Student: The target is a DUF3237 domain-containing protein from Oscillospiraceae: MTELIVTINVTTYDAYMFDSENSRVVMIPFSGVAEGNYFAGKTIADGIDTQITAGGSFTLSARYMLEGTDRSGEKCRLFIENNGTSLDNCVPKIYTDSKELAFLESARLTADVECVANGVVVRIYMHS

The starting nanobody, numbered sequentially, is: QVQLVESGGGLVQAGGSLRLSCAASGFTISTYYAWWYRQAPGKEREWVAAISRSGGRTWYADSVKGRFTISRDNAKNTVYLQMNSLKPEDTAVYYCNVKLYPIDDERYSYWGQGTQVTVSA

This is the structural model for those sequences.
Amino acid sequence: MTELIVTINVTTYDAYMFDSENSRVVMIPFSGVAEGNYFAGKTIADGIDTQITAGGSFTLSARYMLEGTDRSGEKCRLFIENNGTSLDNCVPKIYTDSKELAFLESARLTADVECVANGVVVRIYMHS
Amino acid sequence: QVQLVESGGGLVQAGGSLRLSCAASGFTISTYYAWWYRQAPGKEREWVAAISRSGGRTWYADSVKGRFTISRDNAKNTVYLQMNSLKPEDTAVYYCNVKLYPIDDERYSYWGQGTQVTVSA
């Protein structure tokens, strides 16, 4: 069973990068607005997507903290770390101070990342 | 129809200058990051320069730093490479590449067909 937990509309800002014979490193600051049945909120500081191409492989890692409300209407924070090897192969990890959403910390999660003008749309799914 | 078309290549003597253009049609280049690559015969394609969506940040390979300048004019839907103090080792086909997100994923990327630059001794 697959359930959509949250959709995050991400606005990306200009990247920082270098490219060498051995590696490419890209850091992309971003902000985001989350919506969904479990949580709605927005980033409290810029997130960073760090992408590394080295040794014939590619990885991405995005880390960000959002503040918003859980289903009980209580104010809470989510910290999300999304790691992947492609936009279609991402595994997010969620940490939270919400008692209502604490089950997400041990949940089996995946994420889809869709590129759009000036950003991405991230959809996080729980699998049971 | 979506296209990127490079122009401005040609034959030039060592120490000379050329300006390459990469014009987009069928889409808006301002939402894309842009790169120049080059490929000499018998060699692998190599990165030359990159520019952010706004043009506010630029990056260069060590071999061209100080000699080449990447720029963009988003109102003209075009990216440029100003190449000064050209050397015979700069001889290559130059390719423009644009990416909606700086990731190696062909779904969000376009390539031009290339323009030849030849630098004579």
């Amino acid at each position: 069973m697959t359930e959509l937990i949250v959709t995050i509309n991400v606005t990306t800002y200009d990247a920082y990068m270098f490219d060498s014979e051995n590696s490419r490193v890209v850091m992309i600051p971003f902000s985001g607005v989350a919506e969904g049945n479990y949580f709605a909120g927005k980033t409290i500081a810029d997130g960073i997507d760090t992408q590394i191409t080295a040794g014939g492989s590619f990885t991405l890692s995005a880390r960000y903290m959002l503040e918003g409300t859980d289903r009980s209407g209580e104010k809470c924070r989510l910290f999300i770390e999304n790691n992947g090897t492609s936009l279609d192969n991402c595994v997010p990890k969620i940490y939270t101070d919400s008692k209502e959403l604490a089950f997400l910390e041990s949940a089996r999660l995946t994420a889809d990342v869709e590129c759009v003008a000036n950003g991405v749309v991230v959809r996080i799914y729980m699998h049971s | 129809q979506v296209q990127l078309v490079e122009s401005g290549g040609g034959l030039v003597q060592a120490g000379g200058s050329l300006r390459l253009s990469c014009a987009a049609s069928g889409f808006t280049i301002s939402t894309y990051y842009a790169w120049w690559y080059r490929q000499a015969p018998g060699k692998e394609r190599e990165w030359v320069a990159a520019i952010s969506r706004s043009g506010g940040r630029t990056w260069y390979a060590d071999s061209v730093k100080g000699r080449f300048t990447i720029s963009r004019d988003n109102a003209k839907n075009t990216v440029y490479l100003q190449m000064n103090s050209l050397k015979p080792e700069d001889t290559a086909v130059y390719y423009c590449n644009v990416k909606l997100y700086p990731i190696d994923d062909e779904r969000y990327s376009y390539w031009g067909q290339g323009t030849q630059v030849t630098v004579s001794a």

Tutor: All structures and effects here come from computer predictions, not measurements.

Student: Is P102M, in the binder's CDR3, predicted to enhance binding?

Tutor: Yes, it is. Proline rests against the target's V26 and I28. Methionine keeps both and also reaches A15, so its longer side chain probably fills this hydrophobic patch better. This variant becomes the current lead.

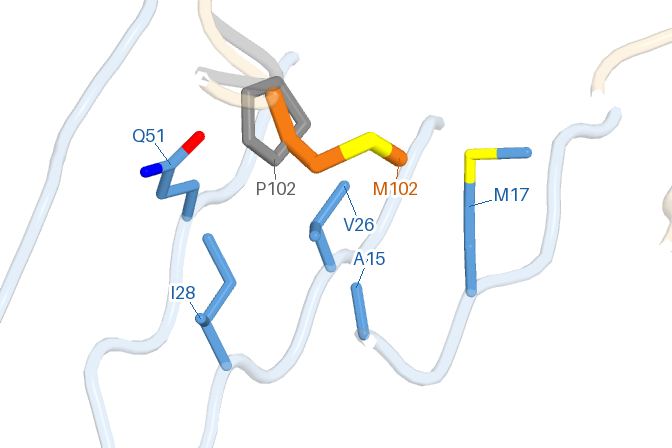
P102M beside target A15, M17, V26 and I28, with the old side chain gray, the new one orange and target residues blue. Here and below, any dashes link polar atoms that lie close in one sampled model; some don't hold up in repeat predictions, and the text doesn't count them.

Student: Is Y101A, next door, expected to bind less well than the current lead?

Tutor: Yes, less well. Tyrosine lies against the target's T12, I28, C115 and V120 and hydrogen-bonds to D49. Alanine keeps only C115, giving up both the ring's packing and its polar anchor.

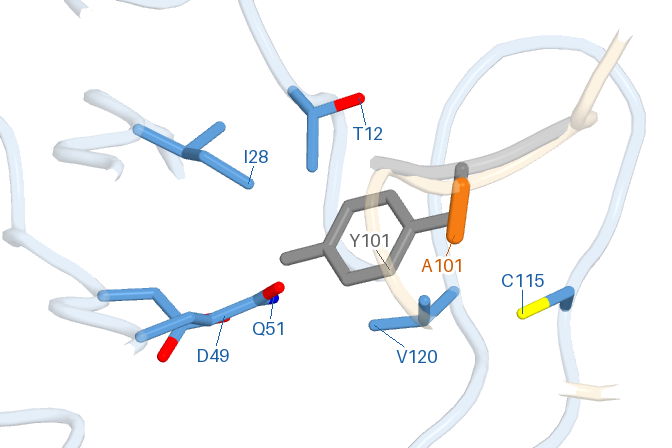
Y101A with target T12, I28, D49, C115 and V120.

Student: Does R57L, in CDR2, represent a predicted improvement?

Tutor: No, a regression. Arginine hydrogen-bonds to the target's Y16 and the backbone of D14, while leucine only leans on Y16. The lost bonds may contribute, though a single substitution cannot establish that.

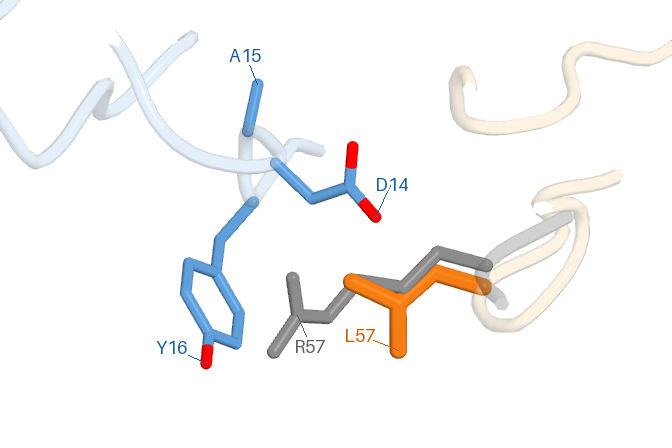
R57L with target D14, A15 and Y16.

Student: With R53K in CDR2 and Y108F in CDR3, is modelled binding tightened or loosened?

Tutor: Greatly loosened, by the look of it. Arginine hydrogen-bonds to the target's T12 and N118, and tyrosine covers L87 and C115. Lysine offers fewer hydrogen-bond donors and phenylalanine lacks the hydroxyl, but no reliable complex emerges, and either mutation could be responsible.

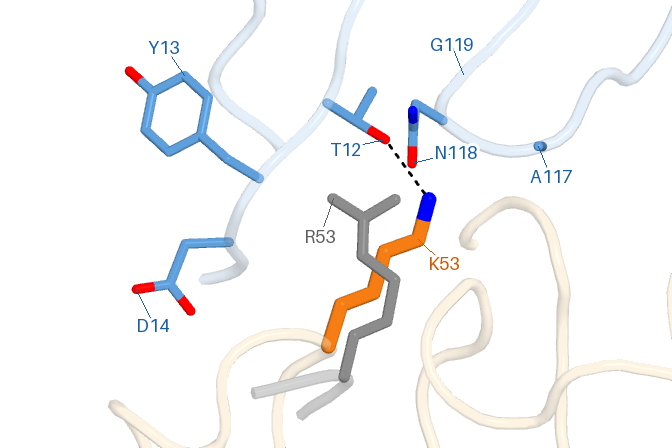
R53K with target T12, D14 and N118.

Student: What is your best estimate: does Y108D strengthen, weaken or preserve binding?

Tutor: It weakens it sharply, by this estimate. The model cannot place the binder with confidence. A short, charged side chain is presumably a poor replacement for a ring against the target's nonpolar L87 and C115.

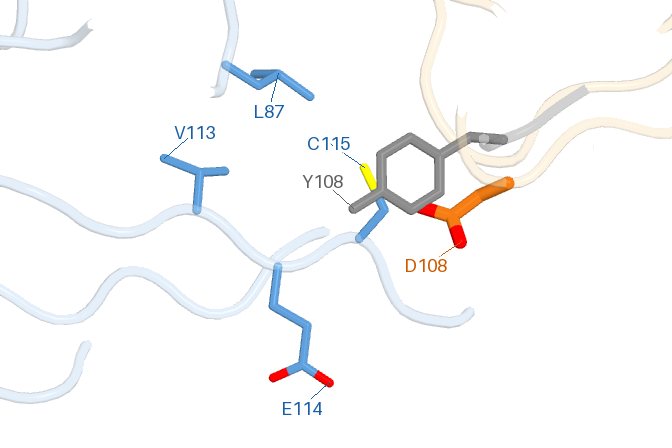
Y108D with target L87 and C115.

Student: Imagine the current lead with Y101R and Y108W. How would its predicted affinity compare?

Tutor: Much lower, with no trustworthy binding arrangement. Arginine might seem a partner for the target's D49, but it brings charge to a largely hydrophobic site, and tryptophan may be too bulky beside L87 and C115. Their effects cannot be separated.

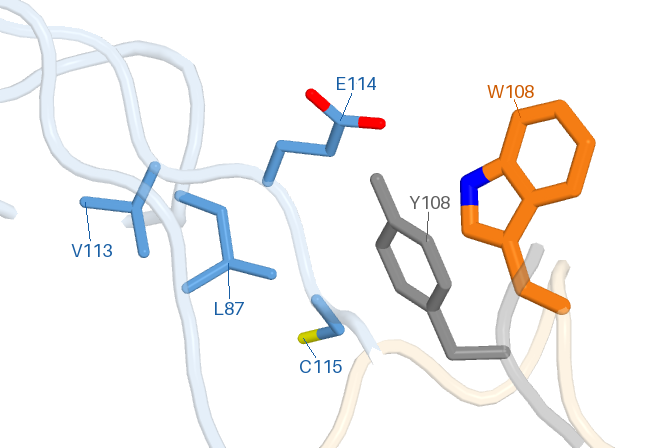
Y108W laid onto the current lead's pose, near target L87 and C115.

Student: Does Y101L enhance binding in the model?

Tutor: No, it greatly reduces it, and the binder's placement becomes uncertain. Leucine is hydrophobic but lacks the flat ring and the hydroxyl that reaches the target's D49. That suggests a need for tyrosine itself, though why leucine fares worse than alanine is unexplained.

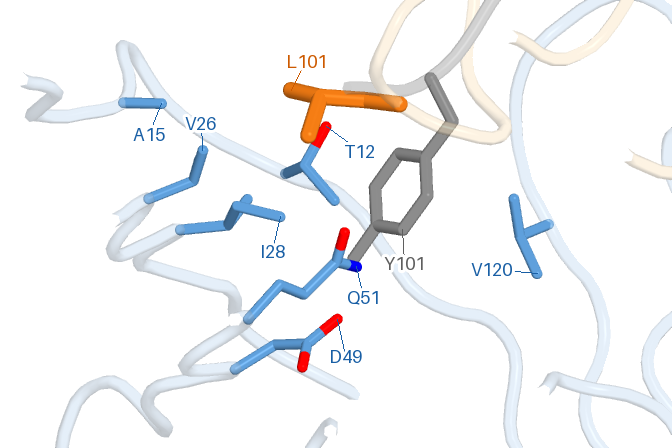
Y101L with target T12, I28, D49 and V120.

Student: Is R107H, in CDR3, predicted to bind less well?

Tutor: Yes, far less well, without a dependable pose. Arginine forms a salt bridge with the target's D88, which the shorter, mostly neutral histidine probably cannot maintain.

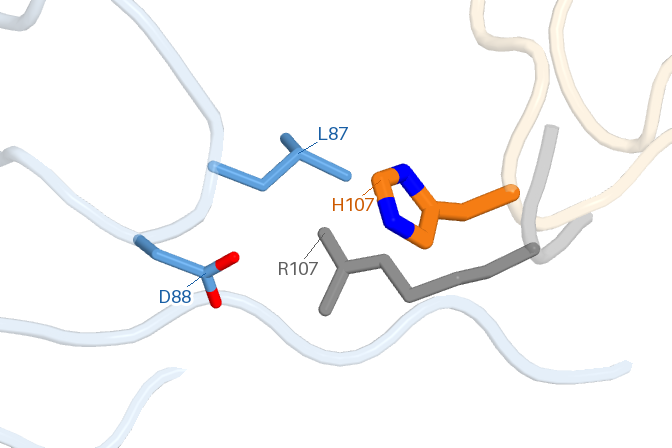
R107H laid onto the current lead's pose, near target L87 and D88.

Student: Is D105I, in the same loop, a computed improvement?

Tutor: No, a large regression, with no convincing complex. Aspartate only grazes the target's L87, so contacts don't explain this. It might help shape the loop.

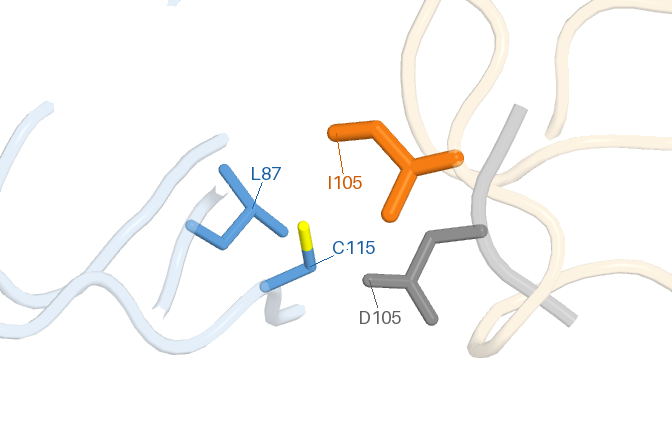
D105I laid onto the current lead's pose, near target L87 and C115.

Student: Does R57M tighten or loosen predicted binding?

Tutor: Seemingly neither. Like leucine, methionine keeps the packing against the target's Y16 and loses the hydrogen bonds, so those bonds alone cannot explain leucine's result. An unbranched chain may fit better here. The current lead stays.

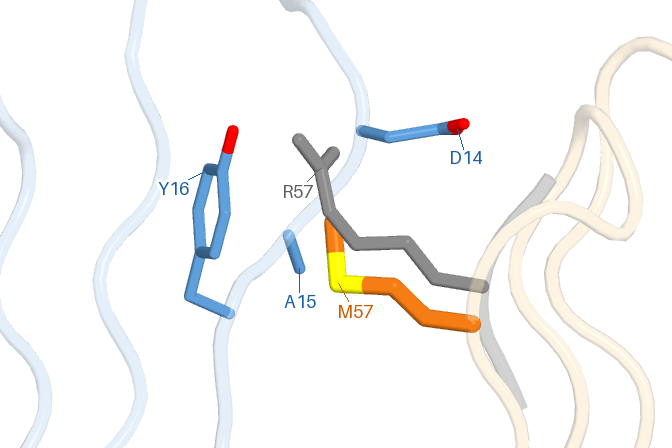
R57M with target D14, A15 and Y16.

Student: Would you estimate that G56R in CDR2, with E106D in CDR3, strengthens, weakens or preserves binding?

Tutor: Strengthens, by this estimate. Position 56 only brushes the target's D14 before and after, and 106 has no lasting contact either way. Nearby, binder W59 regains packing against Y16 while R57 loses its bond to D14's backbone. The contacts give no clear reason, and neither mutation can be credited alone. Both join the current lead.

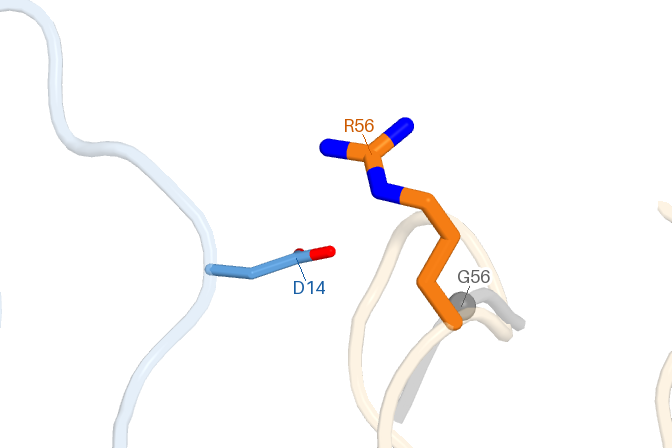
G56R near target D14.

Student: Suppose the only difference from that lead is K99Q, in CDR3. How does expected affinity compare?

Tutor: Higher, and this becomes the current lead. Neither side chain touches the target consistently, but binder Y33 and R57 gain hydrogen bonds to the backbone of target A15, and R57 recovers its bond to D14's backbone while losing the one to Y16. The effect may be indirect. Lysine lay near the target's R24 in the starting design, so removing its charge might also help.

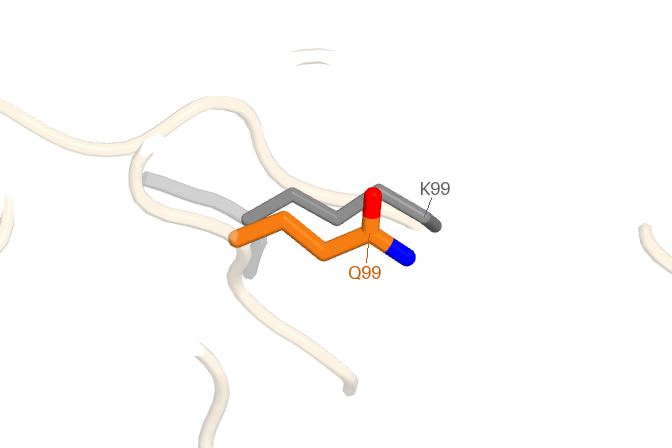
K99Q, with no target residue close enough to draw.

Student: Is the reversal M102P predicted to enhance binding?

Tutor: No, it reduces it. Methionine now touches the target's A15, M17, V26 and I28, whereas proline reaches only the last two. This again suggests that the patch rewards a longer hydrophobic side chain.

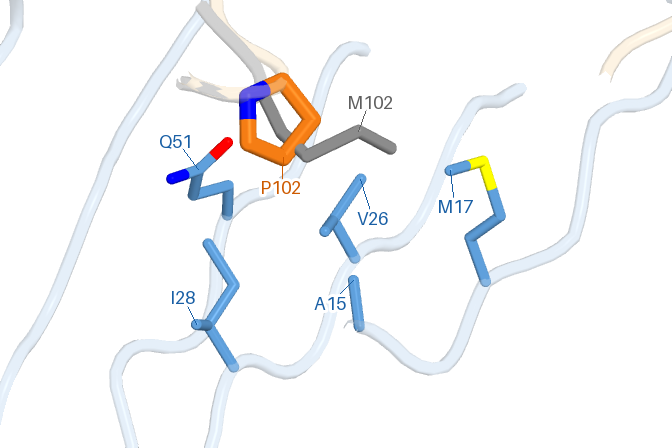
M102P with target A15, M17, V26 and I28.

Student: Is the variant with S54D in CDR2 and D105Y in CDR3 expected to bind less well?

Tutor: Yes, far less well. Serine hydrogen-bonds to the target's D14. Aspartate instead puts like charges together, and binder S52 and R57 also lose bonds to D14. Tyrosine at 105 looks helpful locally, contacting L87 and replacing repulsion from D88 with a hydrogen bond. I suspect S54D, but isoleucine at 105 also fared badly, so both may contribute.

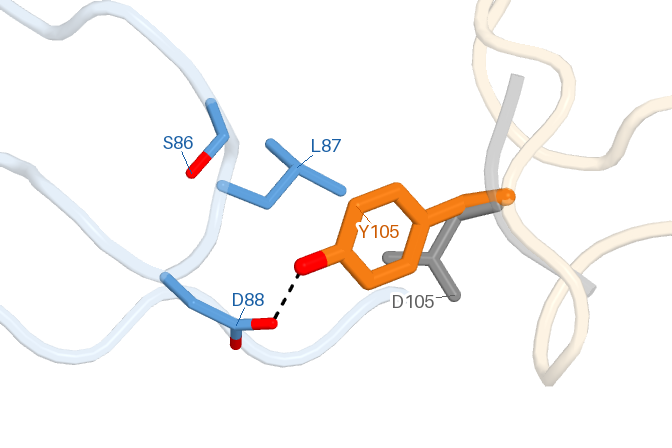
D105Y with target S86, L87 and D88.

Student: Do S52E and R53Y, both in CDR2, improve predicted binding?

Tutor: No, they are a large regression. In the current lead, serine hydrogen-bonds to the target's D14 and arginine forms a salt bridge with it. Glutamate barely reaches Y13, while tyrosine keeps a bond to T12's backbone and engages N118. Binder S54 also lets go of D14, although R57 gains a salt bridge there. Disruption around D14 is the likely cost, but I cannot divide the blame.

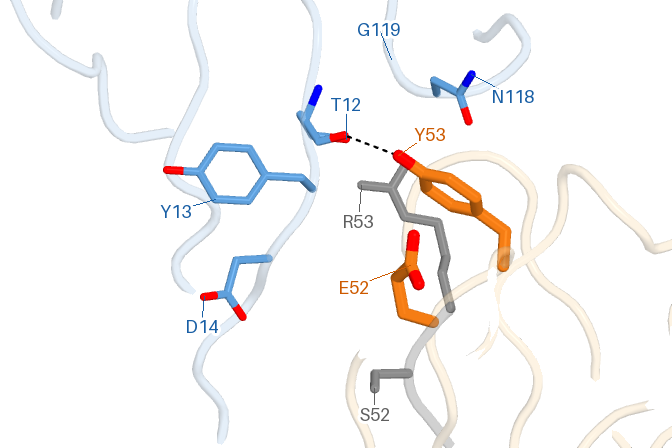
S52E and R53Y with target T12, Y13, D14 and N118.

Student: With R57M on the current lead, is modelled binding tightened or loosened?

Tutor: Much loosened, by the look of it. Arginine now bonds to the backbone of the target's D14 and A15 and rests on Y16, while methionine hardly touches A15 or Y16. Binder Y33, R53 and W59 lose contacts too. This mutation was neutral earlier, so the surrounding network seems to have become more dependent on arginine.

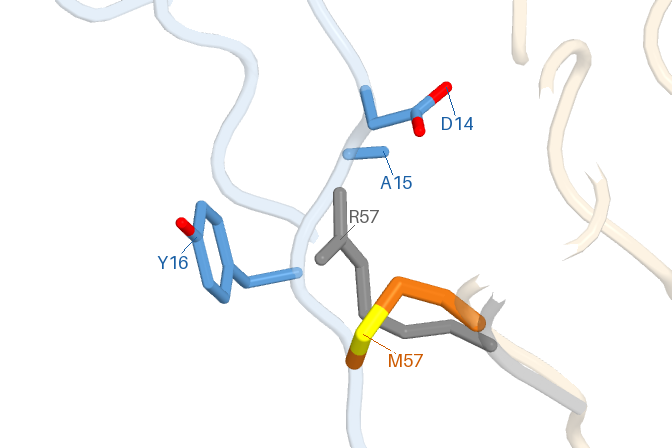
R57M in the later lead, with target D14, A15 and Y16.

Student: Which design comes out best overall?

Tutor: The one carrying G56R, K99Q, P102M and E106D. It is predicted to bind far better than the start, with a confidently modelled interface: QVQLVESGGGLVQAGGSLRLSCAASGFTISTYYAWWYRQAPGKEREWVAAISRSGRRTWYADSVKGRFTISRDNAKNTVYLQMNSLKPEDTAVYYCNVQLYMIDDDRYSYWGQGTQVTVSA

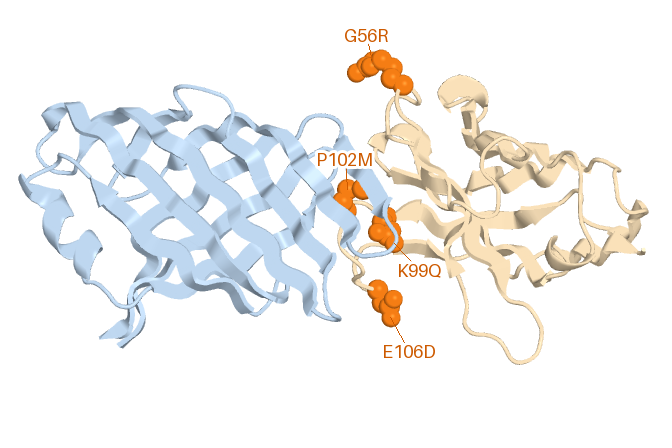
The final complex, with the target pale blue, the binder pale orange and side chains differing from the start as orange spheres.

Student: What does this target want from a binder?

Tutor: In CDR2, the predictions favor hydrogen-bond donors and positive charge around the target's D14 and its neighbors: serines at binder 52 and 54, and arginines at 53 and 57. Binder Y33 and W59 also cover target A15, though neither was varied.

In CDR3, they favor tyrosine at 101 to pack and bond to target D49, methionine at 102 to fill the hydrophobic patch, arginine at 107 to pair with D88, and tyrosine at 108 against L87 and C115. Neutral glutamine is preferred to lysine at 99.

They argue against replacing either CDR3 tyrosine or putting hydrophobic residues in place of D105 and, less certainly, against adding acidic residues beside target D14. A substitution tolerated in one design may be costly in another.